# Reading a minibinder's interface with the WVELL protein

The target is the WVELL protein from Listeriaceae, or possibly one domain of it. Its binding site is mostly helical, running from a patch rich in aromatic rings, past glutamine and histidine side chains, to a stretch of leucine and valine.

Target sequence: MQAYFEKLQTELMEVNPNLTADEALWWVEMLWSDFEASYAKAGYPYRGEEYASDYVAKQIKQHGASLHLVERKDRN

Starting sequence of the 83-residue minibinder: SFEALKRKVERVLGEAAALKREVEDKFSPDDKPVLIEMDLSSRLAKSLFKKYARTGSEETKREVESALAAVVGHRRTILRIMN

Predicted starting complex, target first:
């Protein structure tokens, strides 16, 4: 899981230079967690980390450039 | 104009929500990710529009349009799956 997160974090930072490393990791973790929760809620069998990784990579390509404009829930 | 974009956001997100309700119990495991993608793109479009409403930023407006285009694209994919 850490290797997937590091790769995806790097990809997001390449697409969006306005994100810090911490912000990029936050988005990767949020997208990954959101996908797993949504998929599990539907009751489908788990299909492995590669499936979630592919989803997050797709969202980075489609939306990554805008994520610095999207309000992160809370915290920092 | 702002009002035109607001109406577009409401229409596109409303159509996406309606389609999701219609199909969410019918999709196979292989088709479920496109529903999740549409839901994410919809939430991002809503968040970006709220920021645009506060700031008036043209960069943010362009990203609202881009997110709406993603929602429309995902909706079209879902409709093709349904035949």

The binder lays its second helix across this site, with the preceding loop and the third helix adding contacts. All structures here are computed, as is every verdict on whether a mutation helps binding, hurts it or leaves it alone; nothing is measured. Each mutant is compared with the template, meaning the best design up to that point.

## The second helix and its neighbours

What happens with phenylalanine in place of Leu44 and threonine in place of Ala70? The binder's Leu44, on the second helix, nestles against the target's His63, Leu67 and Val70, while Ala70, on the third, rests on the target's Gln62.

The pair is predicted to destabilize the complex severely, and the starting design remains the template. No reliable bound arrangement emerges, so there are no new contacts to read. Both replacements add bulk where the surfaces already meet, which suggests crowding, but neither can be singled out.

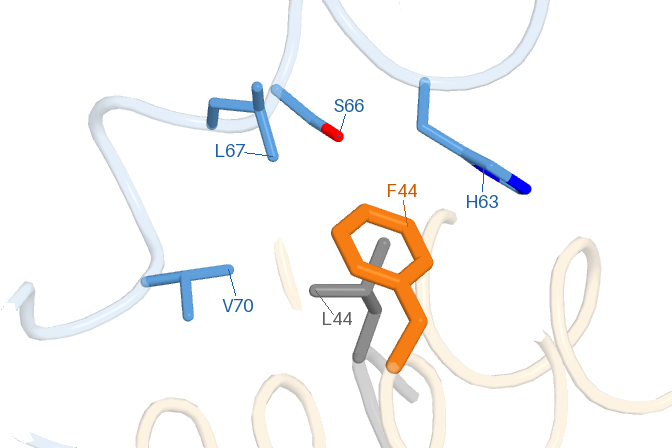
Phenylalanine in place of Leu44 near the target's His63, Ser66, Leu67 and Val70, with the old side chain gray, the new one orange and target residues blue. Only one of the repeated predictions is pictured each time, with dashes for its possible hydrogen bonds; some don't hold up in repeat predictions, and the text doesn't count them.

Glu37, on the binder's second helix, lies against the target's Tyr55 and Lys58 and forms a salt bridge with that lysine. What does alanine in its place do?

Predicted affinity is higher, and this mutant becomes the template. Ala37 only grazes the target's Tyr55 and Gln59, so new contacts do not explain the gain. Alanine favors helices, and perhaps the salt bridge never repays the cost of partly shielding a glutamate from water.

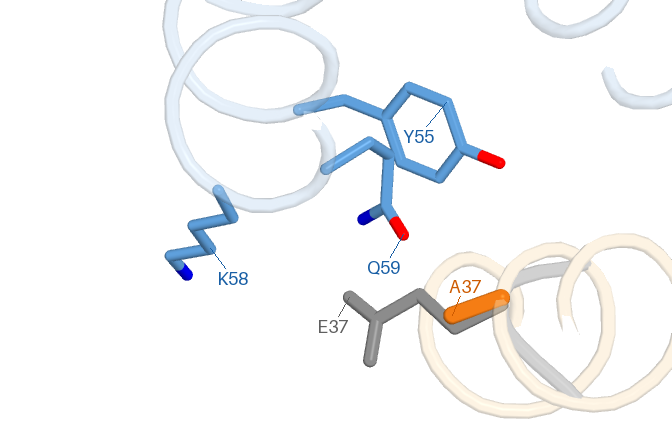
Alanine in place of Glu37, with the target's Tyr55, Lys58 and Gln59.

How about phenylalanine in place of Lys32, together with arginine in place of Lys51? These sit toward opposite ends of the second helix. Lys32 leans on the target's Tyr39 and Tyr44, while Lys51 touches the target's Leu69 and hydrogen-bonds to its backbone.

Together they are predicted to boost binding, and both enter the template. Phe32 meets the same tyrosines along with the target's Ala42, and Arg51 repeats the lysine's contacts. An aromatic ring plausibly suits this tyrosine-lined patch better than a charged chain, though the credit belongs to the pair.

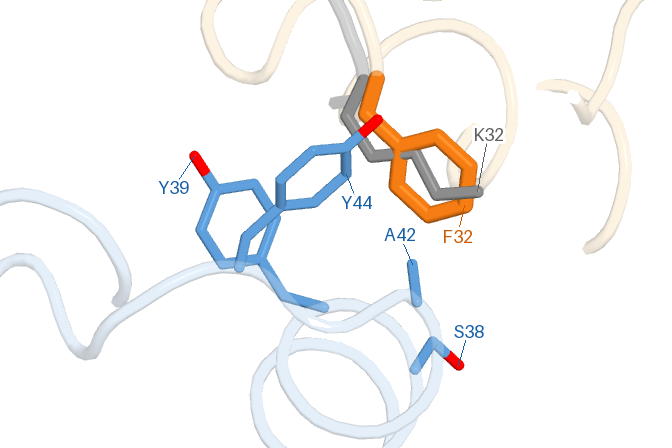
Phenylalanine in place of Lys32, with the target's Ser38, Tyr39, Ala42 and Tyr44.

One helical turn beyond Phe32, the binder's Ile36 sits among the target's Phe35, Ser38, Tyr39 and Tyr55. What follows from putting proline there?

This mutant is expected to be a much weaker binder and is set aside. Of those partners, Pro36 keeps only Tyr55, with which it also makes a backbone hydrogen bond, and the binder's Pro29 loses its backbone hydrogen bond to the target's Tyr39. Proline probably leaves a hydrophobic space unfilled, and because it lacks a backbone amide hydrogen it may also strain the helix.

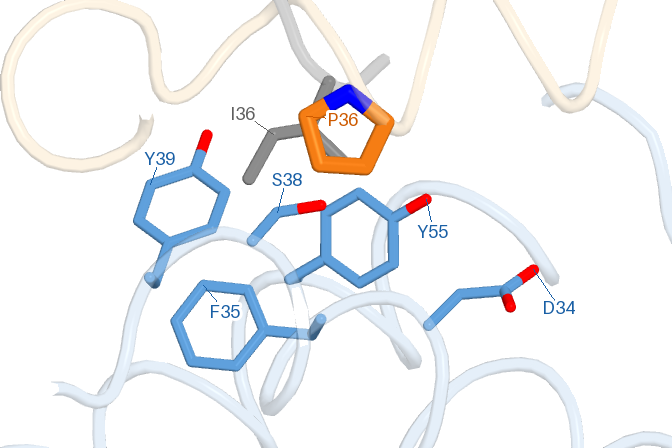
Proline in place of Ile36, with the target's Asp34, Phe35, Ser38, Tyr39 and Tyr55.

The binder's Ser41, midway along the second helix, hydrogen-bonds to the target's His63, while Thr60 on the third helix just brushes the target's Leu69. What comes of histidine in place of Ser41 and phenylalanine in place of Thr60?

Predicted affinity falls steeply, so the template stands. The mutant cannot be placed on the target with any certainty. A ring may be too large for the space that serine occupies, although the phenylalanine could contribute as well.

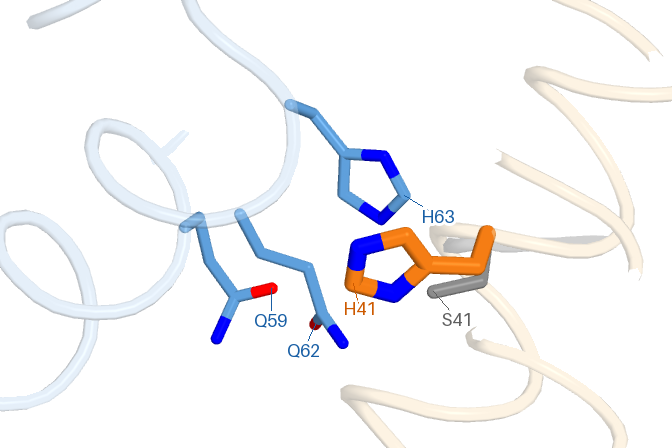
Histidine in place of Ser41, with the mutant laid onto the earlier design's pose beside the target's Gln59, Gln62 and His63.

## The loop and the third helix

What should we expect from leucine in place of Asp30 and tyrosine in place of His74? Asp30, in the binder's loop, forms a salt bridge with the target's Arg47, and His74, on the third helix, hydrogen-bonds to the target's Gln62.

The combination is predicted to diminish binding greatly, and neither mutation is kept. Leu30 lies against the target's Tyr44 and bonds to it through the backbone, while Tyr74 scarcely reaches the target's Gln59 and Gln62. Other backbone hydrogen bonds in the loop shift: the binder's Phe27 lets go of Tyr44, and its Pro29 trades the target's Tyr39 and Tyr51 for Tyr44. Losing the salt bridge may unseat the loop, or the bulky tyrosine may displace the binder.

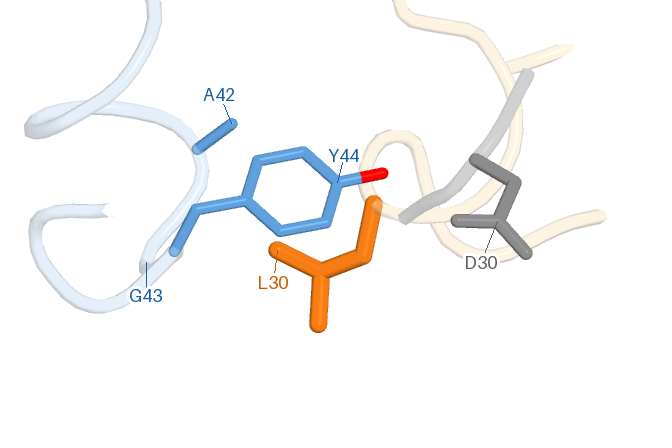
Leucine in place of Asp30, with the old binder laid onto the new pose beside the target's Ala42, Gly43 and Tyr44.

And what if the only mutation is asparagine in place of His74, that same hydrogen-bond partner of the target's Gln62?

Predicted affinity is about the same, and the template keeps histidine. Asn74 makes only glancing contact with Gln62, and the binder's Leu48 picks up the target's Ser66. The histidine's hydrogen bond thus looks dispensable. Its loss alone is unlikely to explain the previous mutant, where either Leu30 or the size of Tyr74 could still be responsible.

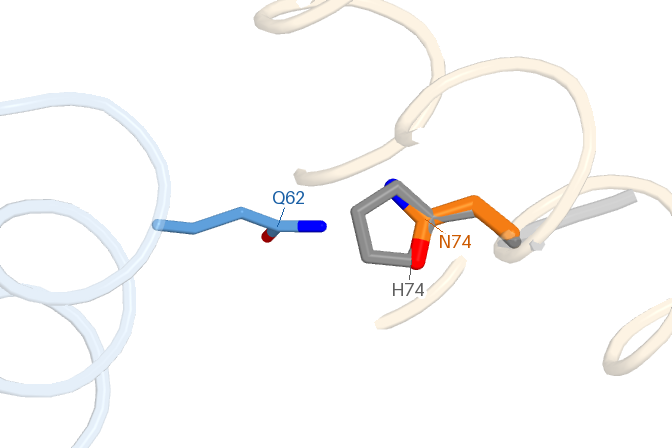
Asparagine in place of His74, with the target's Gln62.

Back in the loop, the binder's Phe27 uses its backbone to hydrogen-bond to the target's Tyr44. How does leucine fare in its place?

It is predicted to stabilize the complex, and Leu27 joins the template. The bond to Tyr44 persists, while the binder's Pro29 loses its backbone bond to the target's Tyr51. These contacts do not account for the improvement; leucine may simply sit more comfortably within the binder's own fold.

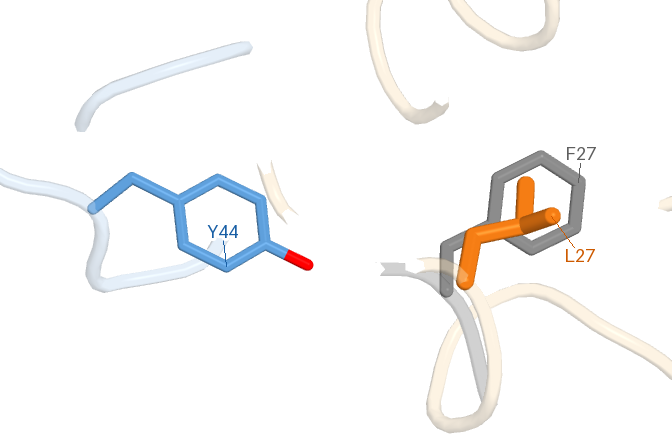
Leucine in place of Phe27, with the target's Tyr44.

## The middle and far end of the second helix

What is the effect of phenylalanine in place of Leu40, combined with alanine in place of Glu63? The binder's Leu40 contacts the target's Leu31 and Gln59, and its Glu63, on the third helix, lies along the target's Ser66 and Leu69.

Binding is predicted to be essentially unchanged, so the template stays. Phe40 keeps the leucine's partners and also reaches the target's Trp27, Met30 and His63, whereas Ala63 nearly loses touch with its own. Hydrogen bonds appear from the binder's Pro29 backbone to the target's Tyr51, and from its Arg51 to the backbone of the target's Leu69. A gain at one position may offset a loss at the other, or both may be neutral.

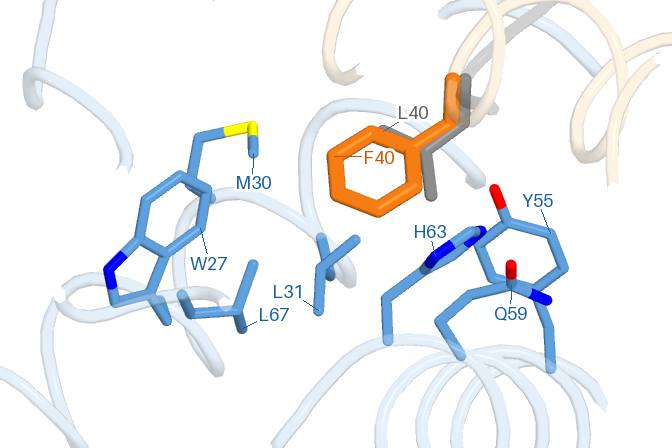
Phenylalanine in place of Leu40, with the target's Trp27, Met30, Leu31, Tyr55, Gln59, His63 and Leu67.

Farther along, the binder's Leu48 presses against the target's Leu69 and Val70. What does asparagine do there?

Predicted affinity is lower, and leucine is retained. Asn48 has only a faint contact with Val70. Elsewhere the binder's Glu59 loses its hydrogen bond to the target's His68, while the binder's Arg43 meets the target's Asn76 and the binder's Glu63 bonds to the target's Ser66. A polar amide is probably a poor partner for this greasy surface.

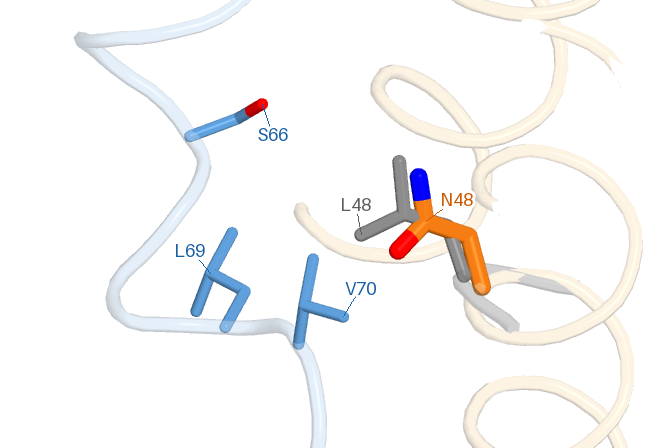
Asparagine in place of Leu48, with the target's Ser66, Leu69 and Val70.

What about asparagine in place of Ser41, the binder residue that hydrogen-bonds to the target's His63?

A far weaker binder is expected, and the mutant is dropped. It settles into no dependable position on the target. This time the mutation stands alone, so position 41 is sensitive in its own right. Since asparagine can also form hydrogen bonds, size or geometry is the likelier problem.

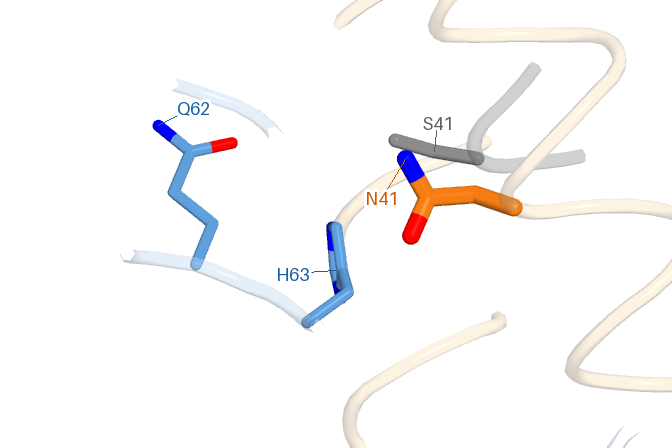
Asparagine in place of Ser41, with the target's Gln62 and His63.

## Along the loop and the second helix

The binder's Pro29 rests on the target's Tyr44 and makes a backbone hydrogen bond to its Tyr39, while the binder's Ile36 fills the space among the target's Phe35, Ser38, Tyr39 and Tyr55. Where do tryptophan in place of Pro29 and valine in place of Ile36 lead?

They are predicted to diminish binding and are not carried forward. Trp29 preserves the backbone bond, spreads over the target's Tyr39, Tyr44 and Arg47, and hydrogen-bonds to the backbone of its Pro45. Val36, however, falls short of Tyr39. The binder's Pro33 also loses the target's Tyr51, while its Phe32 gains the target's Ser38. The shorter valine or a loop deprived of proline's rigidity could outweigh the added contacts.

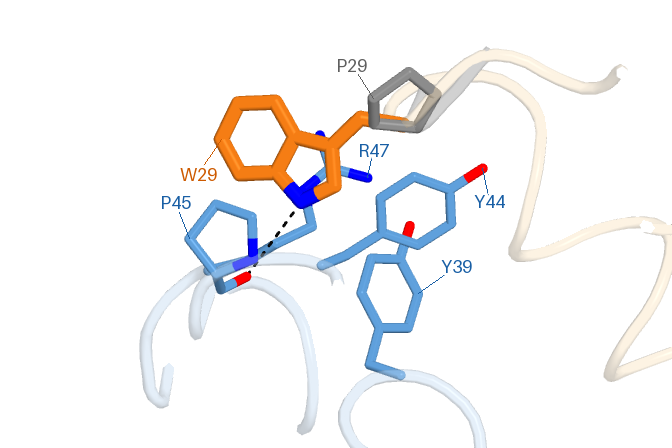
Tryptophan in place of Pro29, with the target's Tyr39, Tyr44, Pro45 and Arg47.

How does the complex respond to proline in place of Leu48, the binder's contact with the target's Leu69 and Val70?

The mutation is predicted to destabilize it strongly, leaving the template as it is. Pro48 hardly meets either residue, and the binder's Glu59 again loses its bond to the target's His68. Hydrogen bonds gained from the binder's Pro29 to the target's Tyr51, and from its Arg51 to the Leu69 backbone, do not compensate. Like asparagine, proline gives up hydrophobic contact, and its larger penalty probably reflects a disturbed helix.

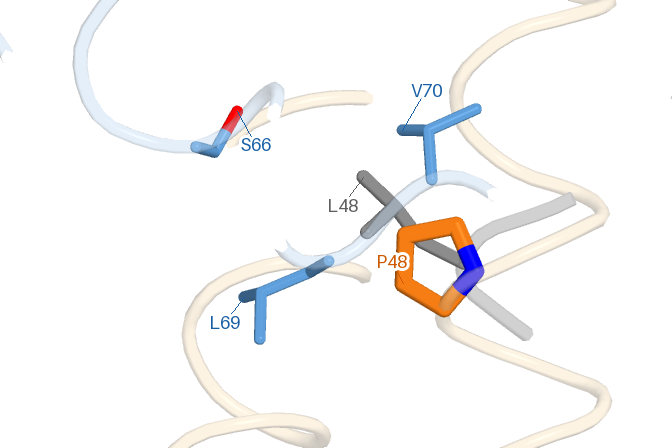
Proline in place of Leu48, with the target's Ser66, Leu69 and Val70.

Consider again the hydrogen bond between the binder's Ser41 and the target's His63. What happens with aspartate in place of that serine?

Predicted affinity is much lower, and serine stays. Aspartate does hydrogen-bond to His63 and lies against it, and the binder's Ser47 gains a bond to the backbone of the target's Glu71. Yet the binder's Pro29, Pro33 and Ile36 all lose their hold on the target's Tyr39. A larger residue here may lever the binder away from the aromatic patch, and buried charge could add to the cost. Limited room would fit the histidine and asparagine mutants too.

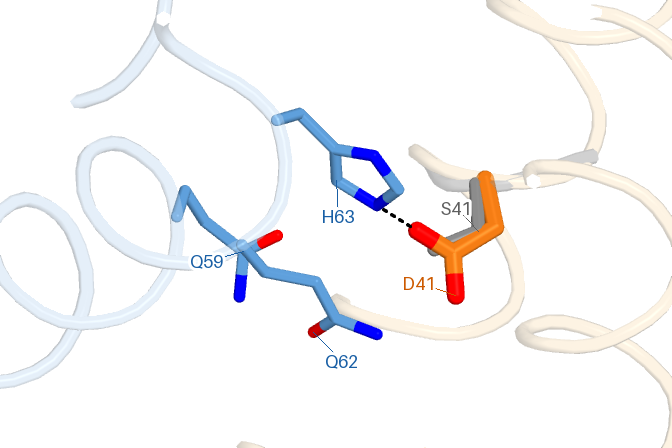
Aspartate in place of Ser41, with the target's Gln59, Gln62 and His63.

In the binder's loop, Ser28 only skims the target's Tyr44. What does leucine in its place bring?

Predicted binding holds about level, and the mutation is not adopted. Leu28 has the same marginal contact, so its extra hydrophobic surface apparently finds nothing to bury itself against.

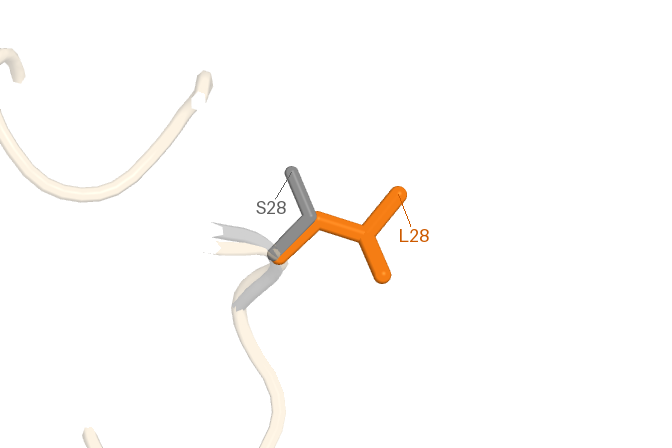
Leucine in place of Ser28, with no target residue near enough to be drawn.

What if tyrosine takes the place of Ile36, amid the target's Phe35, Ser38, Tyr39 and Tyr55?

This is predicted to diminish binding sharply, so isoleucine remains. Tyr36 touches and hydrogen-bonds to the target's Asp34 and retains Phe35, Ser38 and Tyr55, while the binder's Phe32 gains Ser38. But Tyr39 is lost to position 36, along with its links to the binder's Pro29 and Pro33. The ring is probably too large for the site. Proline, valine and tyrosine all give up Tyr39, which suggests that isoleucine's particular shape matters.

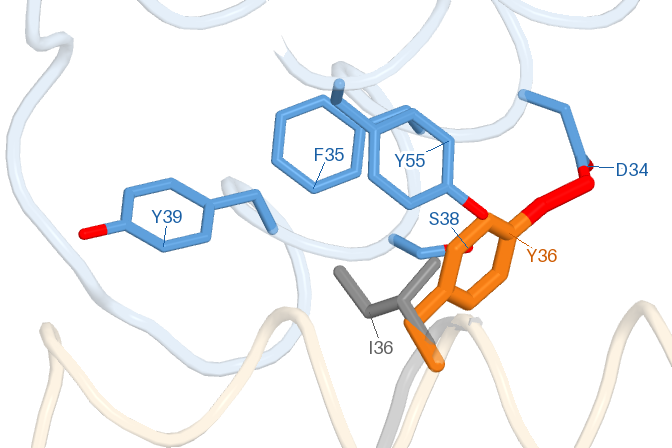
Tyrosine in place of Ile36, with the target's Asp34, Phe35, Ser38, Tyr39 and Tyr55.

And how does methionine do in place of Leu27, whose backbone hydrogen-bonds to the target's Tyr44?

The mutant is expected to bind about equally well, and the template keeps leucine. Met27 makes the same bond, as seems reasonable for a contact that does not use the side chain.

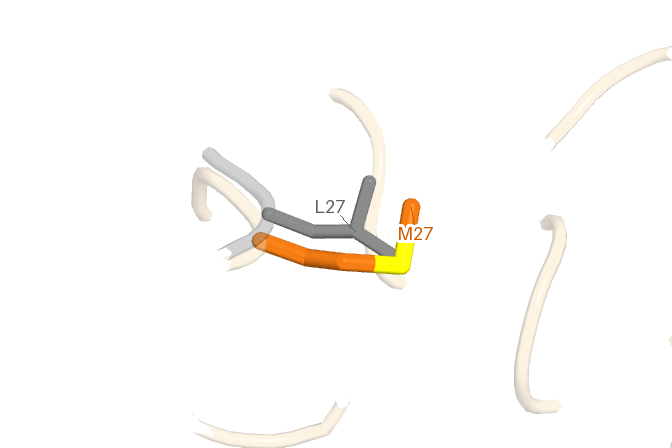
Methionine in place of Leu27, with no target residue close enough to appear.

## The whole interface

The best design overall carries leucine in place of Phe27, phenylalanine in place of Lys32, alanine in place of Glu37 and arginine in place of Lys51. Its predicted affinity is far higher than that of the starting design, and its interface is modelled with confidence.

Its sequence: SFEALKRKVERVLGEAAALKREVEDKLSPDDFPVLIAMDLSSRLAKSLFKRYARTGSEETKREVESALAAVVGHRRTILRIMN

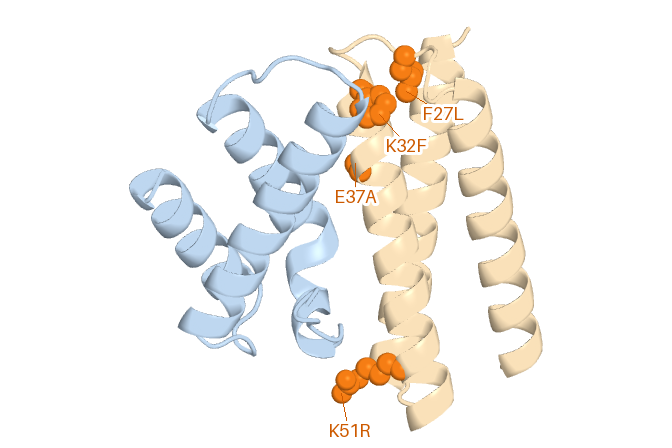
The whole final complex, with the target pale blue, the binder pale orange and the side chains that differ from the start shown as orange spheres.

What, then, does this target want? The predictions favor an unbroken second helix with a closely fitted hydrophobic face. On the binder, Phe32, Pro33 and especially Ile36 cover the target's aromatic patch, Leu40 occupies the middle, and Leu44 and Leu48 meet the leucine and valine stretch. Position 41 favors a small serine facing the target's His63, and position 37 favors alanine over glutamate. Support for Phe32 and Arg51 comes only as a pair, and the case for Leu44 also rests on a double mutant.

Around that helix, the favored design keeps the loop's backbone bonds to the target's Tyr39 and Tyr44, with leucine or methionine at binder position 27. It also keeps salt bridges from the binder's Asp30 and Arg43 to the target's Arg47 and Asp34, respectively, though neither is tested alone. Binder positions 28 and 74 tolerate leucine and asparagine, respectively.

The predictions argue against proline at binder positions 36 and 48, tyrosine at 36, a polar amide at 48 and larger side chains at 41. They also argue against adding a local contact at the expense of the binder's fit around the target's Tyr39.